Designing a minibinder against a mycobacterial dihydrolipoamide acyltransferase

An arginine, set in a loop beside a proline and two leucines, is the most distinctive residue of this site on dihydrolipoamide acyltransferase from Mycobacterium. A nearby lysine-bearing loop and the strand that follows it complete the surface. Nothing here rests on a binding measurement: every structure and outcome is a prediction.

The target, possibly a single domain of the enzyme: MSEPILVPRLGLTVEEVTIVEWQVSDGDVVTEGDVIVTVATDKVETEITAPNSGKITIEAKPDDVCEVGTAIGTITE

The starting binder, a helical protein of 88 residues: SSYEEFEALWDKAKNGDLETRAEVAREMIEKGFVGIQAKFLFLDFIEEAGDEERAEKVKELIKQPNPENAEKIMALALEAVDEFFANR

The predicted pose of the binder on its target:
Amino acid sequence: MSEPILVPRLGLTVEEVTIVEWQVSDGDVVTEGDVIVTVATDKVETEITAPNSGKITIEAKPDDVCEVGTAIGTITE
Amino acid sequence: SSYEEFEALWDKAKNGDLETRAEVAREMIEKGFVGIQAKFLFLDFIEEAGDEERAEKVKELIKQPNPENAEKIMALALEAVDEFFANR
Repeated sequence: MSEPILVPRLGLTVEEVTIVEWQVSDGDVVTEGDVIVTVATDKVETEITAPNSGKITIEAKPDDVCEVGTAIGTITE
Repeated sequence: SSYEEFEALWDKAKNGDLETRAEVAREMIEKGFVGIQAKFLFLDFIEEAGDEERAEKVKELIKQPNPENAEKIMALALEAVDEFFANR
């Protein structure tokens, strides 16, 4: 079963983030809570953690601008 | 459900004024909502309230997501909320 990794709401007015760097590689097995990607807003850079455990498929690339609520990858259990 | 409670609180803050955002922040802290979205809501309130020093501390703590920093963020947010209501 695949679950999307969604861009979270990083503030009441934030609509998008920029992907800075993935801390894991496509196809890696991750555990819920592992840091997987660093993203930036105009306010801060912050780390996003894995929402589930499983094998990660990375869809967004560094420098991509991604809207809040869209998938940047998936985790397959 | 926790998810439904969180979503209702988020919508209330998004559509509300500064006082409403303070009330939402307090309720999220009380309920133990400490996920990344809650942390950024707390930061937004602290900034809107004009507390630049607390806002900078919260920004630094957000950069390193761990349980200890989450607790520090909630403590700072609660201090800011308490001061807001004490001064109105």

The arginine is target R9. From the binder's first helix, E7 forms a salt bridge with it and W10 lies across target R9, G11 and L12. From the third helix, I36, Q37, F40 and L41 cover the same loop, while D44 and E47 pair with target K43. Replacements are always in the binder, and each mutant is compared with the parent, the best design so far.

F40R, in the third helix, ranks far lower. The phenylalanine rests against target L10, V44 and T46, and with arginine there the complex has no reliable arrangement. A charge is probably hard to bury on this largely nonpolar patch.

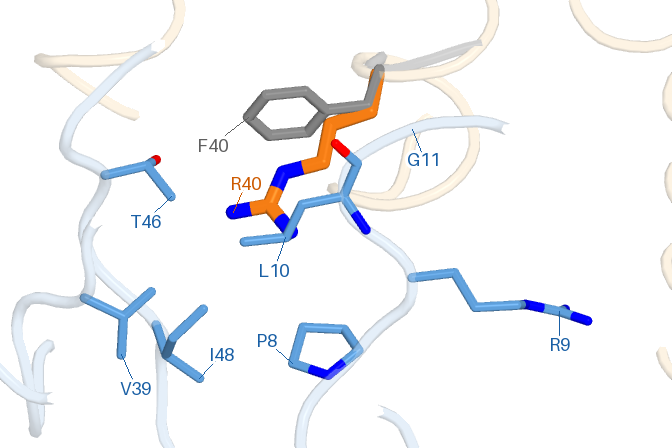
F40R laid onto the parent's pose near target L10 and T46, with the old side chain gray, the new one orange and target residues blue. Here and below, any dashes link polar atoms that lie close in one sampled model; the description keeps to bonds found in a majority of the models.

With Q37E, also in the third helix, the mutant ranks higher and becomes the parent. Glutamate keeps the contacts with target P8 and R9, including the hydrogen bond to the R9 backbone, and turns a side-chain hydrogen bond into a salt bridge. Adding a complementary charge without changing size likely explains the gain. Binder K63 also reaches target V44.

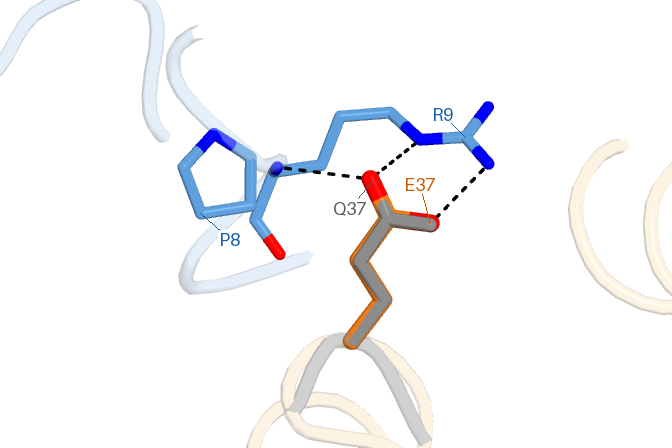
Q37E beside target P8 and R9.

K12R+L76I, in the first and fifth helices, leaves the rank about the same, and the parent stays. Both replacements are conservative, and neither position touches the target consistently before or after.

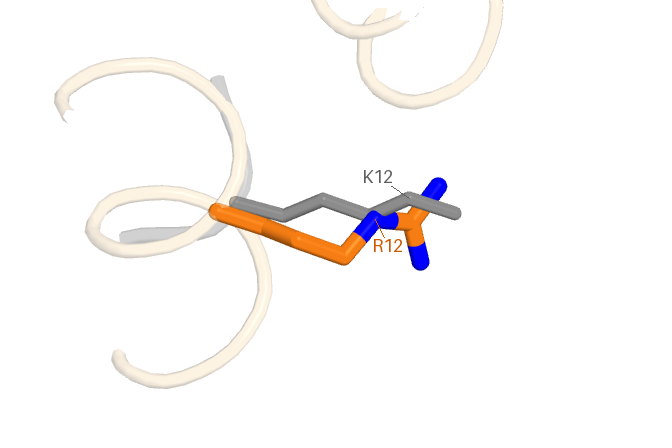
K12R, with no target residue near enough to draw.

For S1D+F42A, at the N-terminus and in the third helix, the rank again hardly moves. These positions also lie off the interface. Binder I62 gains contact with target V44, and K63 a backbone hydrogen bond with target E47, but with no evident benefit, so the pair is dropped.

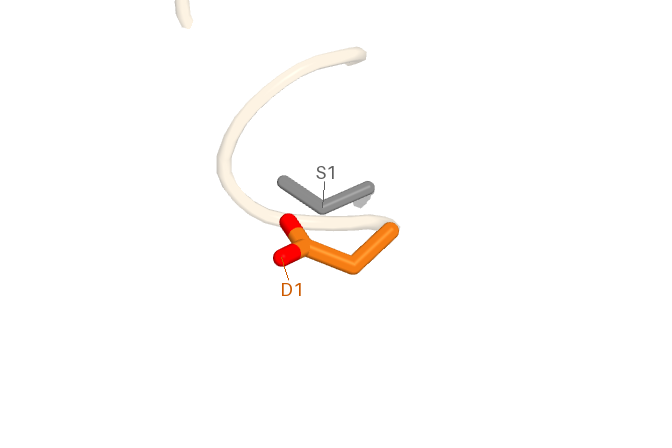
S1D, with no target residue within drawing range.

F40A+K63R ranks higher and is carried forward. Alanine retains only the contact with target L10, and binder I36 now reaches target T46. In the fourth helix, R63 trades the lysine's contact with target V44 for a salt bridge to target E45 and a backbone hydrogen bond to target E47. The smaller residue may let the binder settle against the strand, but this mutant cannot separate the two effects.

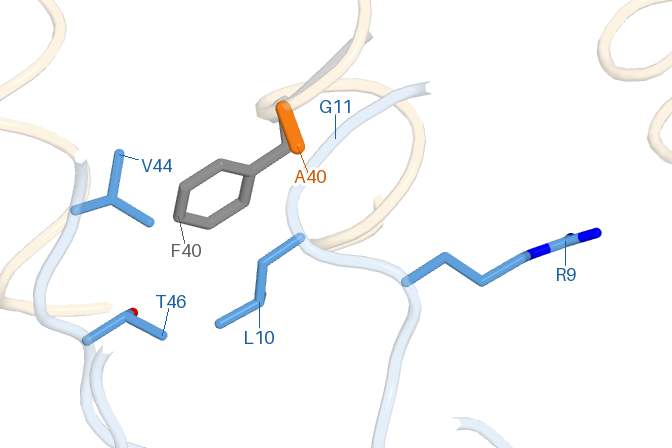
F40A facing target L10, V44 and T46.

W10F+A40Q ranks far lower, and no dependable binding geometry emerges. Phenylalanine offers less surface than tryptophan to target R9, G11 and L12, while glutamine brings a polar amide up to target L10. Either could be responsible.

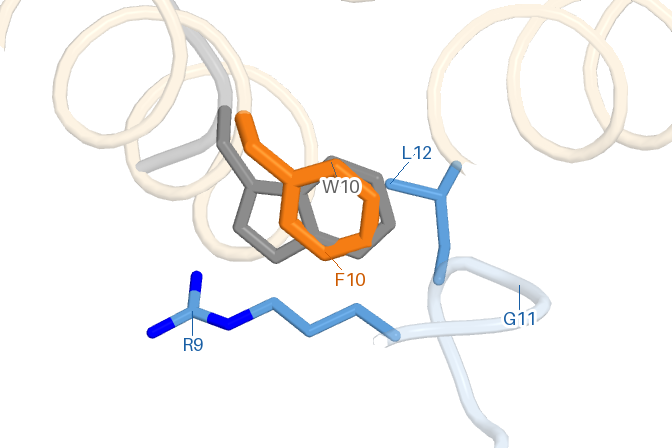
W10F next to target R9, G11 and L12.

Restoring the ring with A40F gives a mutant that ranks lower. F40 regains target V44 and T46, but I36 loses T46, R63 loses its backbone bond to the strand, and binder E47 no longer nestles against target K43. In this parent, then, alanine is preferred, perhaps because the ring displaces its neighbors' contacts.

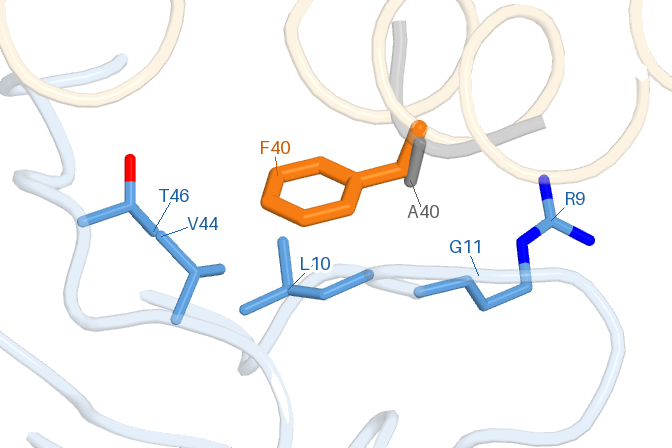
A40F with target L10, V44 and T46.

The mutant W10F+E37R ranks far lower, with its placement on the target uncertain. Arginine replaces the acid paired with target R9, so repulsion is a plausible cause. However, W10F is present in this setback as in the earlier one, and the smaller ring may contribute to both.

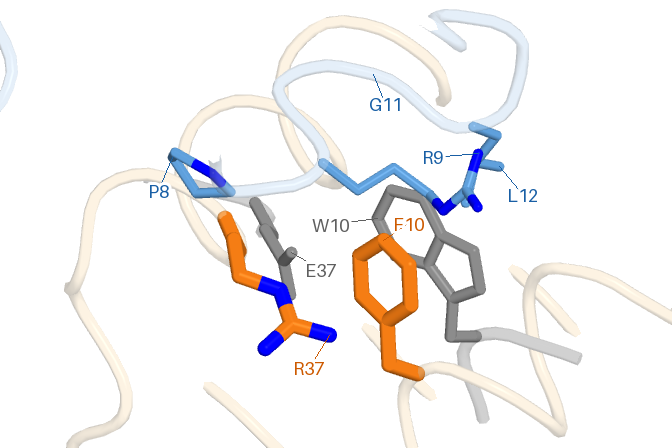
E37R and W10F around target P8, R9, G11 and L12.

Q64H+P65A, in the loop after the fourth helix, ranks higher and becomes the parent. Where glutamine only grazes target E47, histidine lies against it and forms a hydrogen bond. Proline's nonpolar contact with that glutamate gives way to a hydrogen bond from the alanine backbone, which has the amide hydrogen that proline lacks. Binder K59 gains contact with target K43, while R63 loses its backbone bond. A better fit around target E47 seems likely, with the credit belonging to the pair.

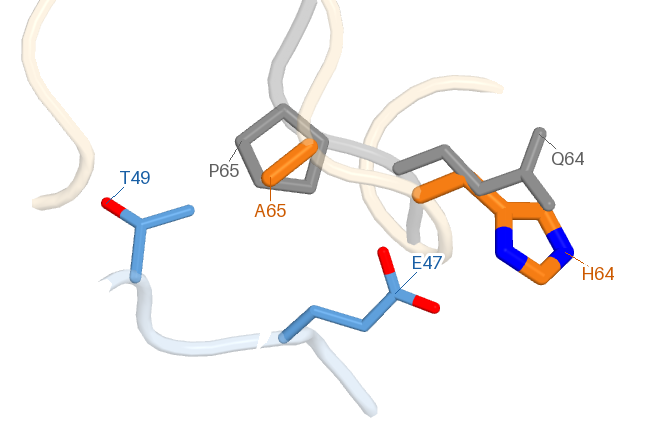
P65A and Q64H near target E47 and T49.

E7W+A65R ranks far lower. R65 keeps the backbone bond and adds contact with target E47 and T49. Tryptophan still touches target R9 but cannot replace the E7 salt bridge, and binder E37 loses both its salt bridge and its backbone hydrogen bond to R9. K59 also leaves target K43. Disruption around R9 is the likelier cause, though neither replacement is tested alone.

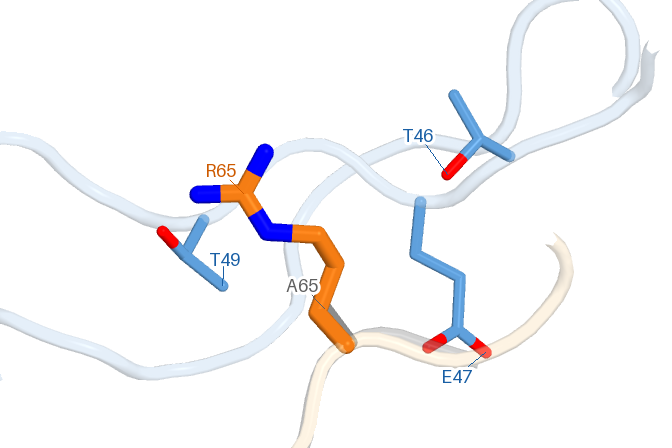
A65R beside target T46, E47 and T49.

Shortening the binder's third-helix acid with E47D makes little difference to the rank, and it is not kept. Aspartate loses the close packing against target K43 but preserves the salt bridge, suggesting that length matters little here.

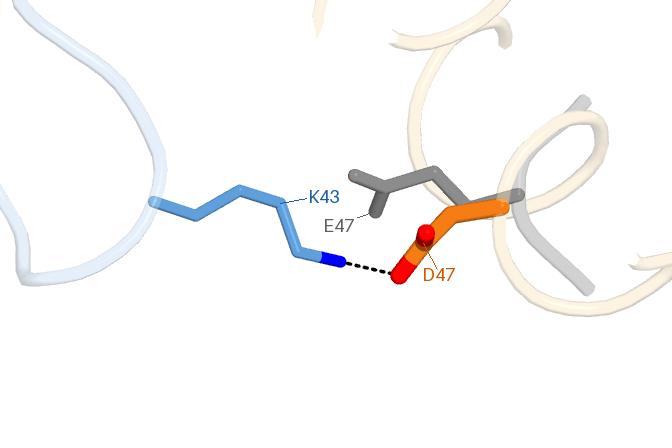
Binder E47D opposite target K43.

A40F+H64K ranks level with the parent, which is retained. The ring again covers target V44 and T46 at the expense of the I36 contact with T46, and binder L41 and L43 lose touch with target L12 and K43, respectively. K64 replaces histidine's hydrogen bond to target E47 with a salt bridge, and K59 reaches target V44. The new charge pair may offset the ring's cost, or this parent may simply tolerate the ring better.

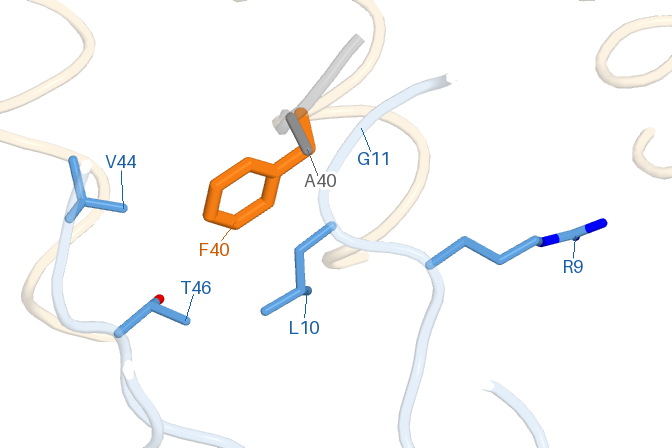
A40F against target L10, V44 and T46.

With I36V+E37L in the third helix, the rank falls far lower and the docking becomes unreliable. Valine shortens a side chain that spans target P8, L10 and T46, and leucine can offer target R9 neither a charge nor a side-chain hydrogen bond. Both losses could matter.

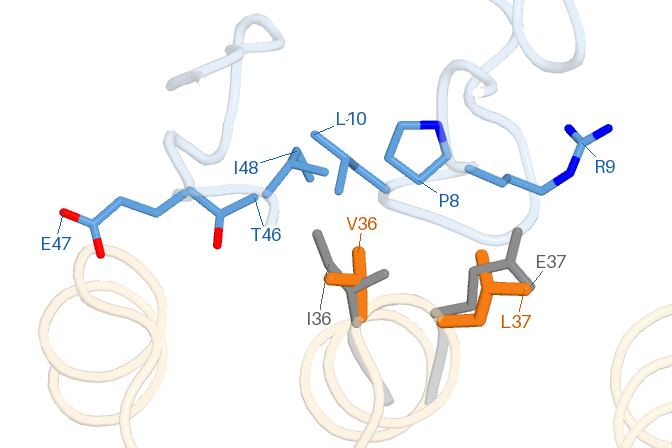
I36V and E37L near target P8, R9, L10 and T46.

L43F+D44S, further along that helix, ranks far lower. Position 43 shifts from target K43 to V44. Serine merely touches target L12, whereas aspartate hydrogen-bonds to its backbone and forms a salt bridge with target K43. R63 recovers its backbone bond, but the I36 and K59 contacts with target T46 and K43 disappear. Losing an acid that links both target loops is a reasonable explanation, although the added ring may also interfere.

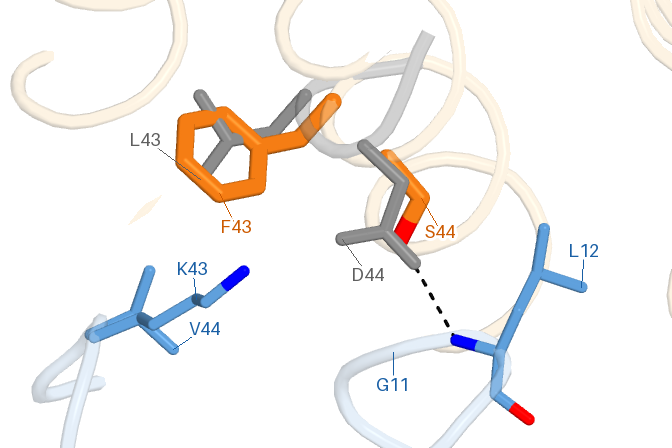
D44S and L43F by target G11, L12, K43 and V44.

A13V+D44L also ranks far lower. In the first helix, valine only brushes target L12, which alanine contacts well. L44 leans on L12 but makes neither of aspartate's polar bonds. Binder R21 loses L12, and E37 loses its packing and backbone bond at target R9. Both mutants lacking D44 fare badly, which points to that acid, though each carries a second replacement.

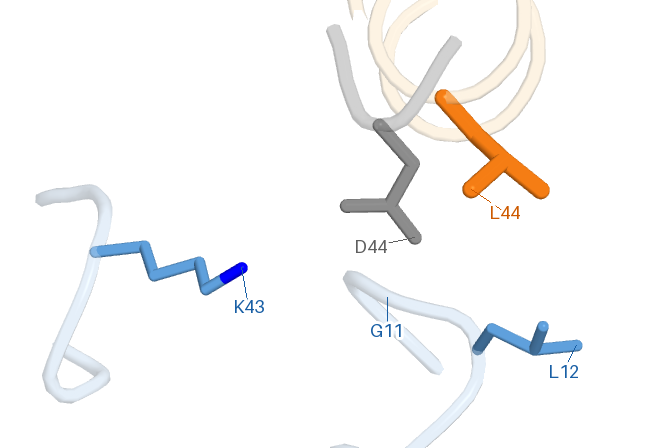
D44L near target G11, L12 and K43.

H64Y ranks about the same and is set aside. Tyrosine stays against target E47 without histidine's hydrogen bond, while R63 regains its backbone bond to that residue. One bond may compensate for the other.

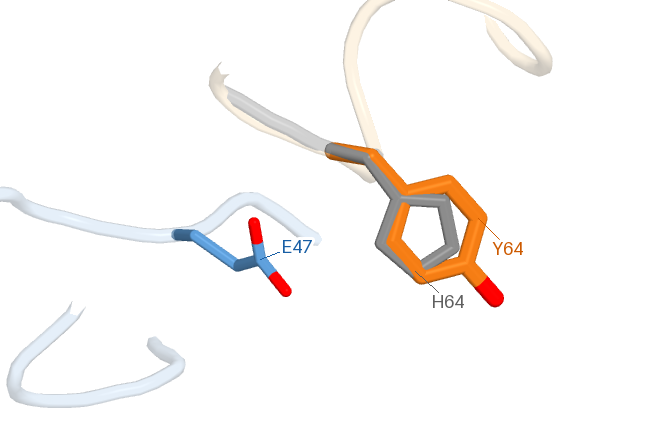
H64Y alongside target E47.

I62L, in the fourth helix, brings no clear change in rank and is not adopted. Leucine keeps the backbone hydrogen bond to target T46 but loses contact with target V44, and I36 slips off T46. These nonpolar contacts appear dispensable here.

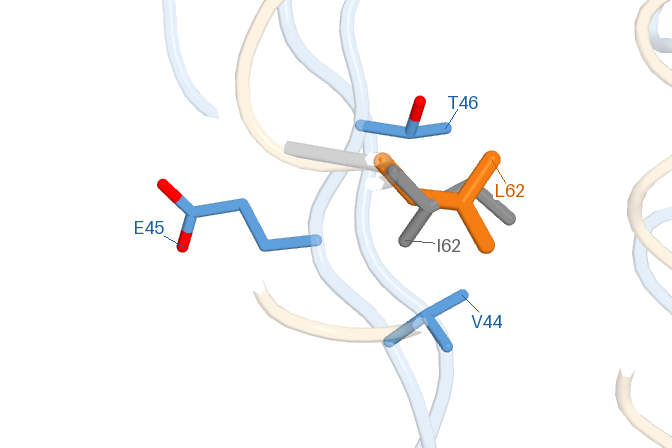
I62L next to target V44, E45 and T46.

The best design carries Q37E+F40A+K63R+Q64H+P65A. It ranks far higher than the start, and its interface is predicted with confidence.

Its sequence is: SSYEEFEALWDKAKNGDLETRAEVAREMIEKGFVGIEAKALFLDFIEEAGDEERAEKVKELIRHANPENAEKIMALALEAVDEFFANR

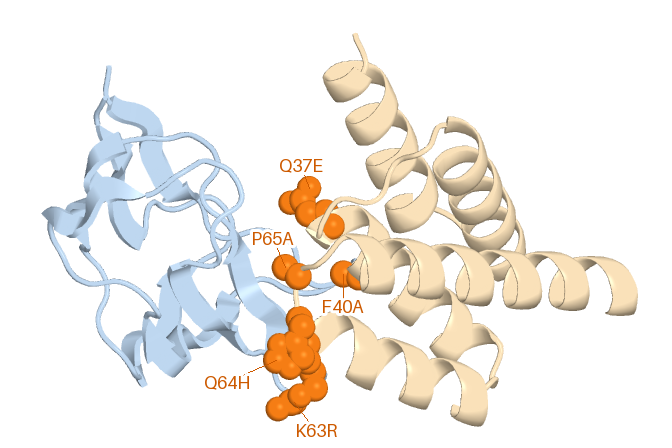
The final complex, with the target pale blue, the binder pale orange and the side chains that differ from the start as orange spheres.

The predictions favor a binder that meets the target's two basic residues with acids. Target R9 is served by E7 and E37, and the advantage of glutamate at 37 is shown by a single replacement. Target K43 is served by D44, which also holds the backbone of target L12, and by either glutamate or aspartate at binder position 47. Around target P8, L10 and L12, the favored design keeps the large ring of W10, nonpolar I36 and L41, and small A13, although none is tested alone. Alanine suits position 40, where phenylalanine is at best tolerated.

Along the strand, the predictions favor R63 opposite target E45, together with H64 and a free backbone amide at 65 facing target E47. Tyrosine serves about as well at 64, as does leucine at 62. The changes to avoid are burying a positive charge at 40 and, on the evidence of paired replacements, shrinking W10 or removing the acids at 7, 37 and 44.